# Tuning an antibody against a RelE/ParE family toxin

The target was a RelE/ParE family toxin from a type II toxin-antitoxin system of the Bacteroidota/Chlorobiota group. The site covered its N-terminal strand, neighboring helices and a patch near its C-terminus. All structures and binding outcomes here were computed, not measured.

Target: MLKVYLSPLAEKKLSLLLEFIEQQWAKKERDEFLQKVLNAFKRVATHPESCPKSDTFPNLFKCVVSKQTSFFYRFNSEELEIITVFDNRQDPHKIDSDIKKYFSQ

Starting antibody Fv: VH: QVQLVQSGAEVKKPGASVKLSCKASGFTSTRFSISWVRQAPGQGLEWMGEIDPKFGTTNYAQKFQGRVTITADTSTSTAYMELSSLRSEDTAVYYCARIPWLPLDFSGSSSEDDFDSWGQGTLVTVSS VL: DIQMTQSPSSLSASVGDKVTITCHASQGVSLFLAWYQQKPGKAPKPLIYAAQFLQSGVPSRFSGGGSGADYTLTISSLQPEDFATYYCQQRRSGSRTFGQGTKVEIK

This is the structural model for those sequences.
């Protein structure tokens, strides 16, 4: 099982999603959503090649948590990094822009 | 061992600026931020802001927005915090801290690089 | 900014006592909560990250719990070295605010 790190971008995006769900629904639904996301992180930590590779970004994998939520990650032999978490209905250009900005050196 | 060594104590007049340094060593991971936290005499901890040196991104507490500037020099492994327009209420001990990106340790395994590390603190005194 | 309120502000306890400190956030902080111990004249010592995970070298008598906006730090059997001030900190995106602190004193 790989060690999992939540990137600053993923932390920010997850926080925004949690706030959104609590506002639209309730704190129970927010907590249930968080648990689904954490379970998905644990699954990829155990089986890091279980999700498809990204079409757009080399060396990234895309995992679907639910109909509404996905995340991108990358890994090596020791660690797994969660790059971002997003709503599947969000503008793909915005998601790609966030990732490109994250990887600009 | 992760070590953060801060610059020495400063005495400043109201209206001046101060720039503090924080040299970090003893780690290999680039997955961290450097935070600045102050504590006035007899008071609690107050977060001022942070920088992620890998990306150069900063976040500042609303209270300090416009007065604080946090920078990092990756070639020297040193972070800086500059606070301008000093007042007497800015008298405090200023800490830097290396905060790893949030580790989700599902396996129960942790390394030294996964822990918060704090500098020794720098006293800044603002007096007339 | 998310406001963090600790309770109690101070407490007196004896060695061997169970101590519980609570932290209430003005908004849900979920996973993004940390606890620190501080002794006079020293830098804060990290205790708990991500609400429940112990930092390196932290004794197992310390534990963290809670969810959403309400969190606890528990010391199961207070030791002489545990008399200190304790702070929670939210680490949710944006500002990283601290609670006002809880001073644990010897009775």
């Amino acid at each position: 099982m790989l060690k999992v790190y939540l990137s600053p971008l993923a932390e920010k995006k997850l926080s925004l999603l949690l706030e959104f769900i609590e506002q639209q629904w309730a704190k129970k639904e927010r907590d249930e959503f968080l648990q689904k996301v954490l379970n998905a992180f644990k699954r990829v930590a155990t089986h890091p090649e279980s999700c498809p590779k990204s079409d757009t970004f080399p060396n990234l994998f895309k995992c679907v948590v639910s109909k509404q939520t996905s995340f991108f990650y990358r890994f090596n032999s020791e660690e797994l990094e969660i790059i971002t978490v997003f709503d599947n209905r969000q503008d793909p250009h915005k998601i790609d822009s966030d990732i490109k900005k994250y990887f600009s050196q | 061992q992760v070590q953060l060594v801060q610059s020495g104590a400063e005495v400043k007049k109201p209206g001046a600026s101060v720039k503090l340094s924080c040299k970090a060593s003893g780690f290999t991971s680039t997955r961290f931020s450097i935070s600045w936290v102050r504590q006035a005499p007899g008071q609690g901890l107050e977060w001022m802001g942070e920088i992620d040196p890998k990306f150069g991104t900063t976040n500042y507490a609303q209270k300090f927005q416009g007065r604080v500037t946090i920078t990092a020099d990756t070639s020297t492994s040193t972070a800086y915090m500059e606070l301008s327009s000093l007042r007497s209420e800015d008298t405090a001990v200023y800490y830097c801290a290396r905060i790893p990106w949030l580790p989700l340790d599902f396996s129960g395994s942790s390394s030294e690089d996964d822990f918060d590390s704090w500098g020794q603190g720098t006293l800044v005194t603002v007096s007339s | 900014d998310i406001q963090m309120t600790q309770s109690p502000s101070s407490l007196s306890a004896s060695v061997g006592d169970k101590v519980t400190i609570t932290c209430h956030a003005s908004q849900g902080v979920s996973l993004f909560l940390a606890w620190y111990q501080q002794k006079p004249g020293k830098a804060p010592k990290p205790l708990i990250y991500a609400a429940q995970f112990l930092q390196s070298g932290v004794p197992s008598r310390f534990s963290g719990g809670g969810s959403g906006a309400d969190y606890t730090l528990t010391i199961s059997s207070l030791q002489p070295e545990d008399f200190a001030t304790y702070y929670c900190q939210q680490r949710r995106s944006g500002s990283r605010t601290f609670g006002q602190g809880t001073k644990v004193e010897i009775k």

HC and LC denote the heavy and light chains, each numbered sequentially. Initially, HC L102 and L104 made backbone hydrogen bonds to target L6 and V4, while the LC met the helices. Each mutant was built on and compared with the incumbent, the best design so far.

## Mutant 1

HC L102Q with LC F32L/R92K lowered predicted affinity. Originally, HC L102 and LC F32 both touched target L6, and LC R92 paired with target E19. Weaker hydrophobic cover for target L6 may have mattered, but the mutant's placement was too uncertain to tell.

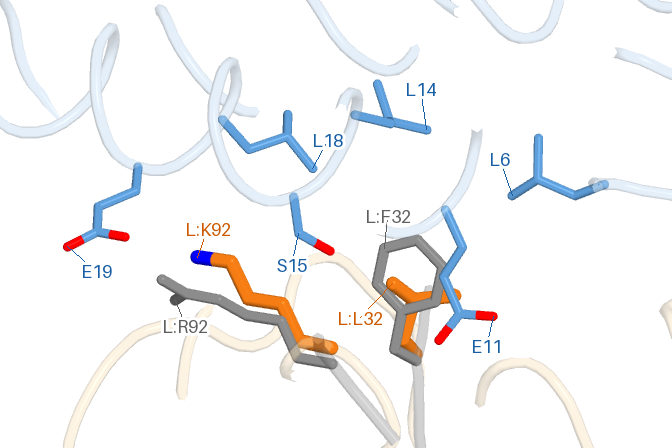
LC F32L/R92K overlaid on the incumbent's pose near target L6, E11 and E19, with old side chains gray, new ones orange and target residues blue. Dashes in these pictures mark polar contacts in a single prediction; some don't hold up in repeat predictions, and the text doesn't count them.

## Mutant 2

HC K54N/S107Y left predicted affinity about the same. The asparagine removed a positive charge near target R74, and the tyrosine lay against target M1 and K42, where serine had only grazed M1. These plausible gains did not displace the incumbent.

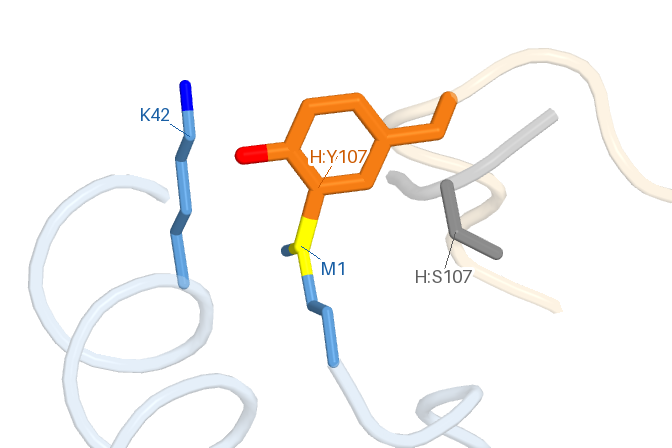
HC S107Y beside target M1 and K42.

## Mutant 3

HC F55Y with LC F32H was less likely to bind, by the model. The phenylalanines had rested on target Y102 and on target L6 and E11, respectively. Both replacements were more polar, a possible cost, though no reliable pose emerged.

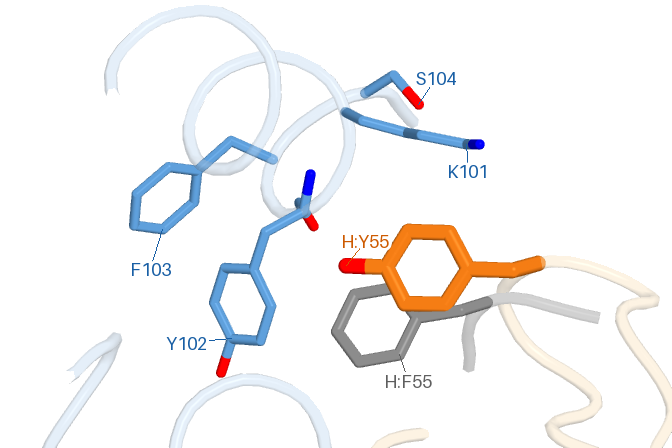
HC F55Y overlaid on the incumbent's pose near target Y102 and F103.

## Mutant 4

For HC K54D/D114K with LC F32Y, predicted affinity was far lower. HC D114 had formed a salt bridge with target K3 and a hydrogen bond with Y5. Lysine there would be expected to repel target K3, but the new contacts were unresolved and the substitutions inseparable.

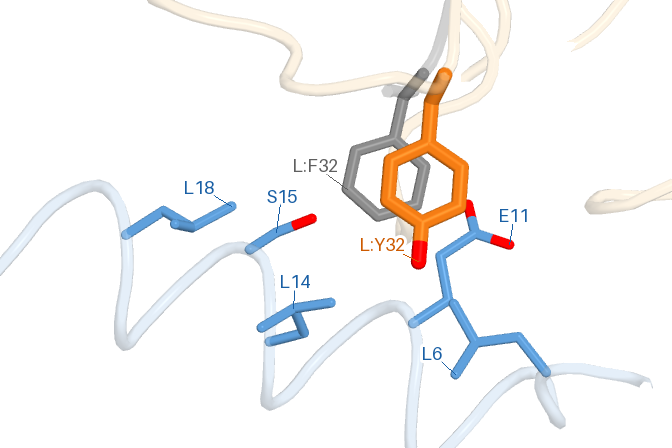
LC F32Y overlaid on the incumbent's pose near target L6, E11 and L14.

## Mutant 5

HC L102E/S109R made binding much less likely, by the model. Although the pose was uncertain, glutamate replaced a leucine lying against hydrophobic target L6, and arginine replaced a serine near positive target K3. Either could have been costly.

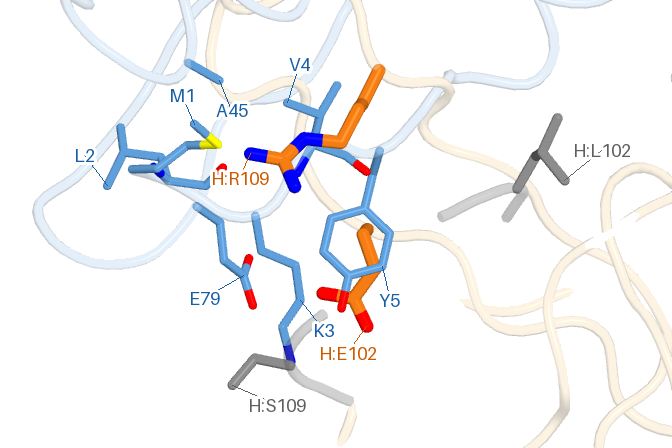
HC L102E/S109R overlaid on the incumbent's pose along target K3, V4 and Y5.

## Mutant 6

With HC L102R/S111G, predicted affinity fell, and the antibody could not be placed reliably. HC S111 had only brushed target K3, making the new charge beside target L6 the likelier cause.

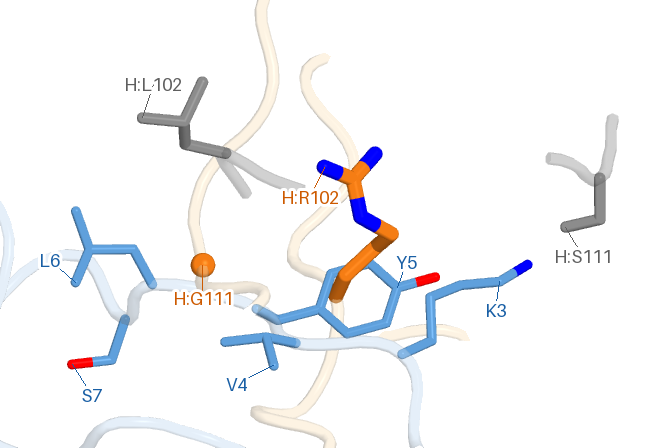
HC L102R/S111G overlaid on the incumbent's pose near target K3 and L6.

## Mutant 7

HC W101F with LC L31V gave much lower predicted affinity. The tryptophan had spanned target S7, P8, E81 and Y102, and the leucine had reached target L38. Smaller side chains may have left gaps, although no dependable pose confirmed this.

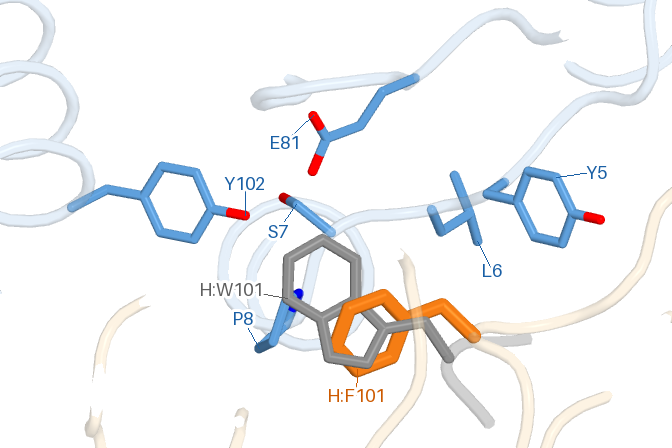
HC W101F near target S7, P8, E81 and Y102.

## Mutant 8

HC L102F/S111G was about as likely to bind as the incumbent, by the model, and was not kept. Phenylalanine preserved both the backbone hydrogen bond and the packing with target L6, while glycine still skimmed target K3. Since mutant 6 shared S111G, the comparison pointed to a preference for hydrophobic over charged side chains at HC 102.

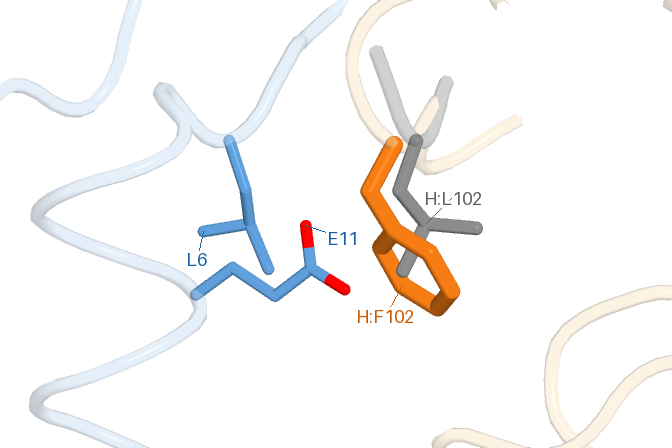
HC L102F beside target L6 and E11.

## Mutant 9

HC D52I/T57D raised predicted affinity and became the incumbent. Isoleucine settled against target P8, a nonpolar ring the aspartate had hardly reached. At HC 57, where threonine had no stable partner, aspartate touched and hydrogen-bonded to target Y102. Either substitution, or both, could explain the gain.

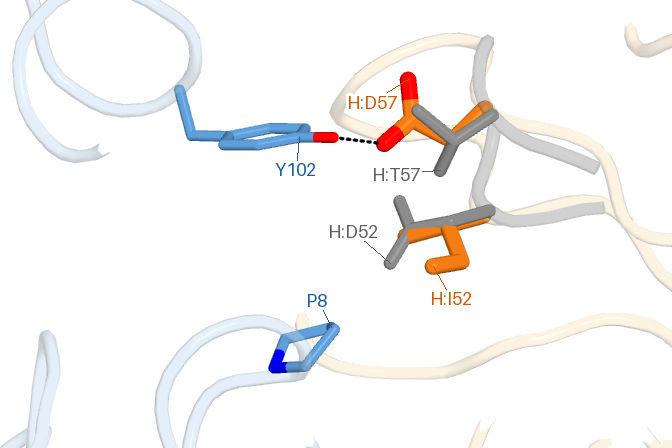
HC D52I/T57D with target P8 and Y102.

## Mutant 10

HC K54A with LC L31V/R92I was less likely to bind, by the model. Alanine removed the charge near target R74, and valine kept the leucine's contact with target L34. Isoleucine touched target S15 but gave up arginine's hydrogen bond to it and salt bridge to E19. HC D57 also lost its hydrogen bond to target Y102, so the cause was ambiguous.

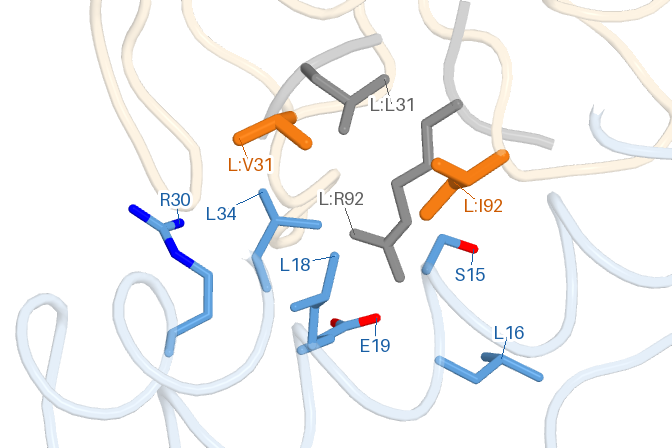
LC L31V/R92I near target S15, E19 and L34.

## Mutant 11

For HC L102F/P103R with LC G94I, predicted affinity was higher, and all were carried forward. HC F102 and R103 kept their predecessors' contacts with target L6 and Y5, and LC I94, like glycine, found no stable partner. A new salt bridge between LC R91 and target E11 may have helped, but the substituted residues' own contacts did not explain the gain.

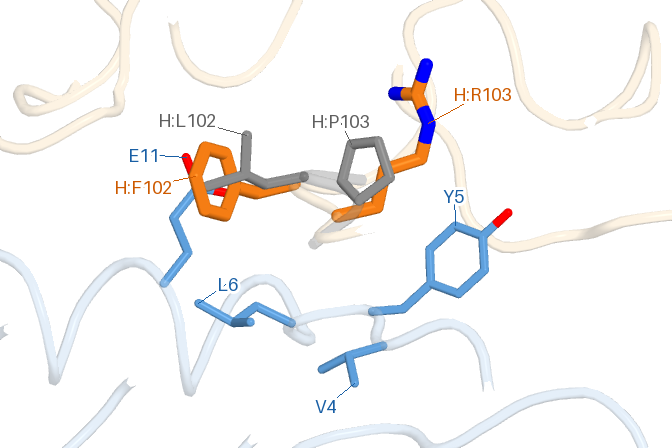
HC L102F/P103R alongside target Y5 and L6.

## Mutant 12

HC F55Y/D105L with LC S30G sharply lowered predicted affinity. The ring at HC 55 left target P8 and Y102 for Q105, and glycine lost the serine's contact with target L34. Leucine still touched target K3 but lacked aspartate's complementary charge. Each loss could have contributed.

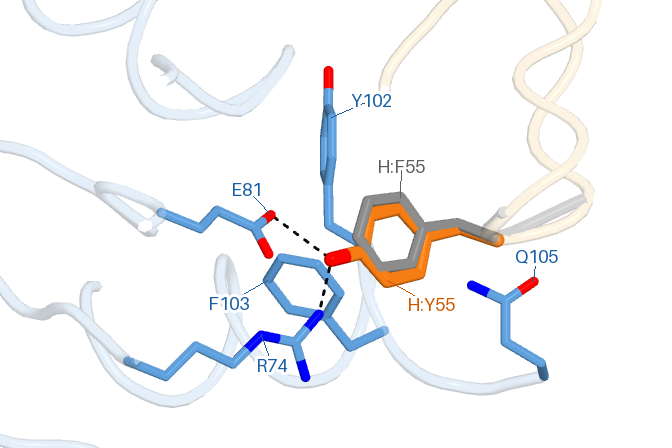
HC F55Y near target Y102 and Q105, with the incumbent overlaid on the new pose.

## Mutant 13

The reversions HC I52D/F102L made binding less likely, by the model. Leucine retained phenylalanine's interactions with target L6, whereas aspartate largely lost the isoleucine's hold on target P8. Given mutant 8's neutral result, HC 52 seemed the likelier cause, although the LC R91 salt bridge to target E11 also disappeared.

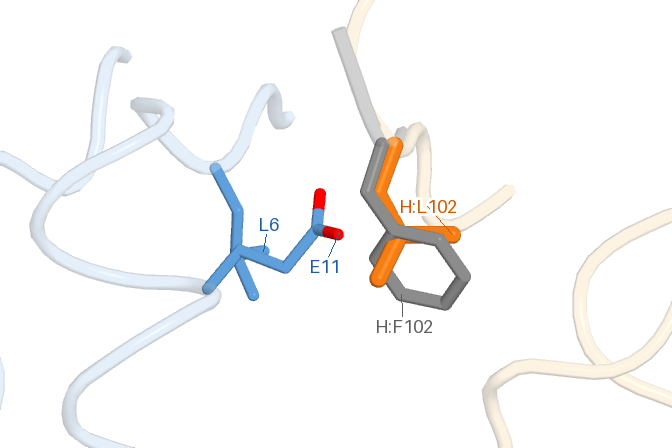
HC F102L beside target L6 and E11.

## Mutant 14

With HC F55L and LC F32Y, predicted affinity dropped steeply. Leucine still reached target P8 and Y102, and added Q105. Tyrosine traded phenylalanine's contact with target L14 for packing and a hydrogen bond at target E11's backbone, while LC R91 lost its salt bridge to E11. The extra polar group may have disturbed this region.

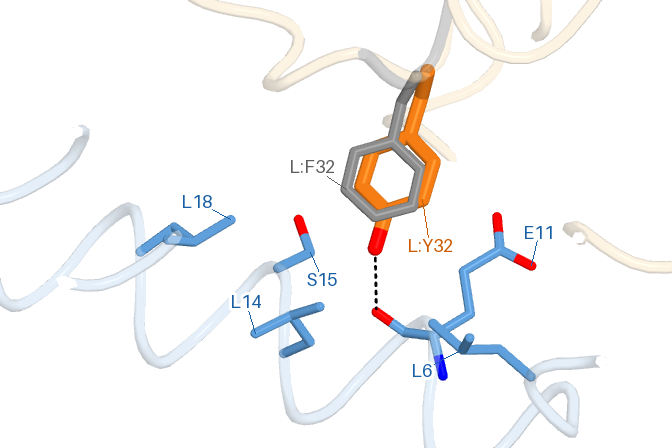
LC F32Y among target L6, E11 and L14.

## Mutant 15

HC R31K/W101P lowered predicted affinity. Lysine kept the charge but only grazed target E79, losing arginine's salt bridges to E79 and E81 and its contact with Y5. Proline touched target Y5 instead of covering S7 and P8 as tryptophan had. Side-chain reach and shape may have mattered at both positions.

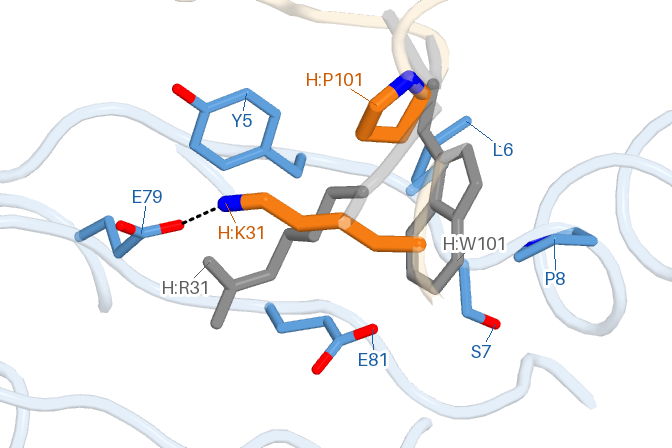
HC R31K/W101P near target Y5, P8, E79 and E81.

## Mutant 16

HC D105E with LC S30T/F32H was far less likely to bind, by the model. The pose shifted: HC 105 lost target K3, and LC 30 moved from target L34 to L18. Histidine exchanged phenylalanine's contact with target L14 for hydrogen bonds to E11 and S15. As in mutant 14, a more polar LC 32 coincided with loss of the LC R91 salt bridge.

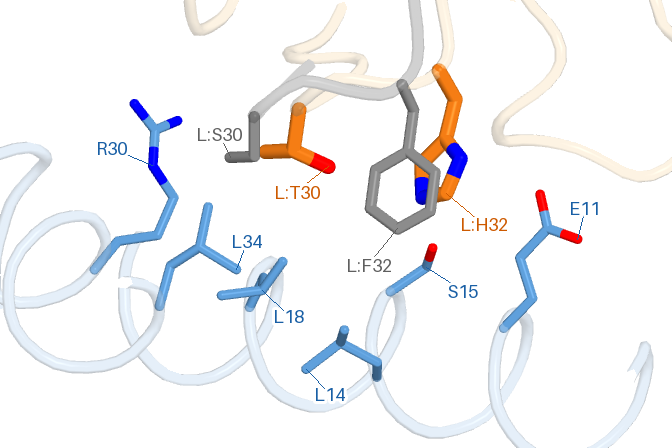
LC S30T/F32H near target E11, S15, L18 and L34.

## Mutant 17

HC K54A with LC R92I gave higher predicted affinity and became the incumbent. Both removed positive charges, near target R74 and R30 respectively. Isoleucine kept the backbone hydrogen bond to target S15 and extended arginine's contact with L18 to L14 and L34, a good hydrophobic match. The same pair had appeared in mutant 10, so either LC L31V or the earlier background may have masked its benefit.

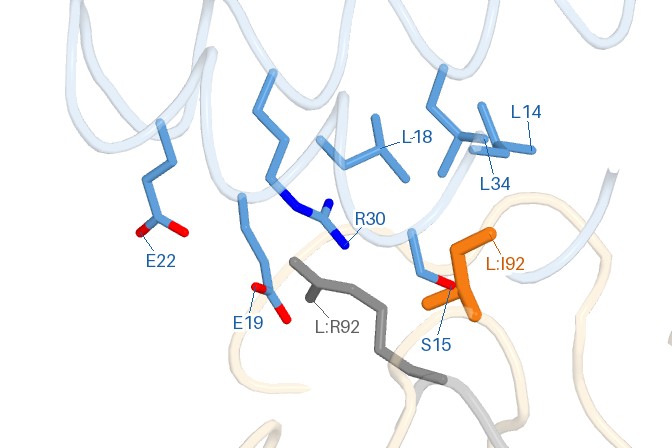
LC R92I among target L14, S15, L18 and L34.

## The final design

Mutant 17 was the best overall, carrying HC D52I/K54A/T57D/L102F/P103R and LC R92I/G94I. Its interface was confidently modelled, and its predicted affinity was far higher than the starting antibody's.

Final Fv: VH: QVQLVQSGAEVKKPGASVKLSCKASGFTSTRFSISWVRQAPGQGLEWMGEIIPAFGDTNYAQKFQGRVTITADTSTSTAYMELSSLRSEDTAVYYCARIPWFRLDFSGSSSEDDFDSWGQGTLVTVSS VL: DIQMTQSPSSLSASVGDKVTITCHASQGVSLFLAWYQQKPGKAPKPLIYAAQFLQSGVPSRFSGGGSGADYTLTISSLQPEDFATYYCQQRISISRTFGQGTKVEIK

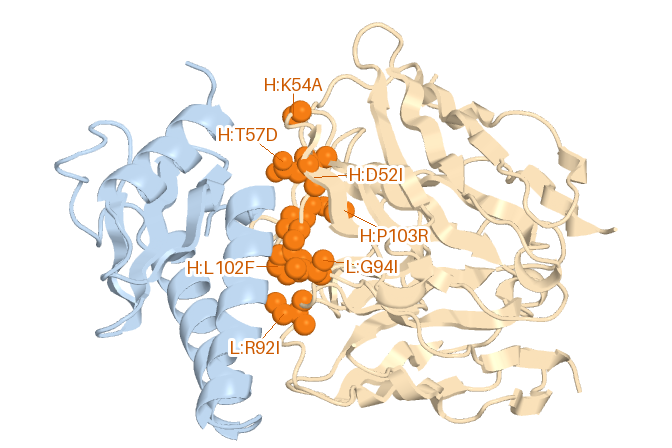
The final complex, with the target pale blue, the antibody pale orange and substituted side chains as orange spheres.

## What this target wants

The predictions favored backbone pairing of HC 102 and 104 with target L6 and V4, with leucine or phenylalanine at HC 102. They also favored hydrophobic cover for target P8 (HC I52, F55 and W101) and for the helical leucines (LC L31, F32 and I92).

Complementary charges completed the modelled interface: HC R31 with target E79, HC D114 with target K3, HC D57 with target K101, and LC R91 and R96 with target E11.

The predictions argued against polar or charged residues at HC 102, replacing either HC F55 or LC F32, shrinking HC W101 and reversing the charge at HC 114. Because substitutions always came in groups, these were patterns across mutants rather than isolated effects.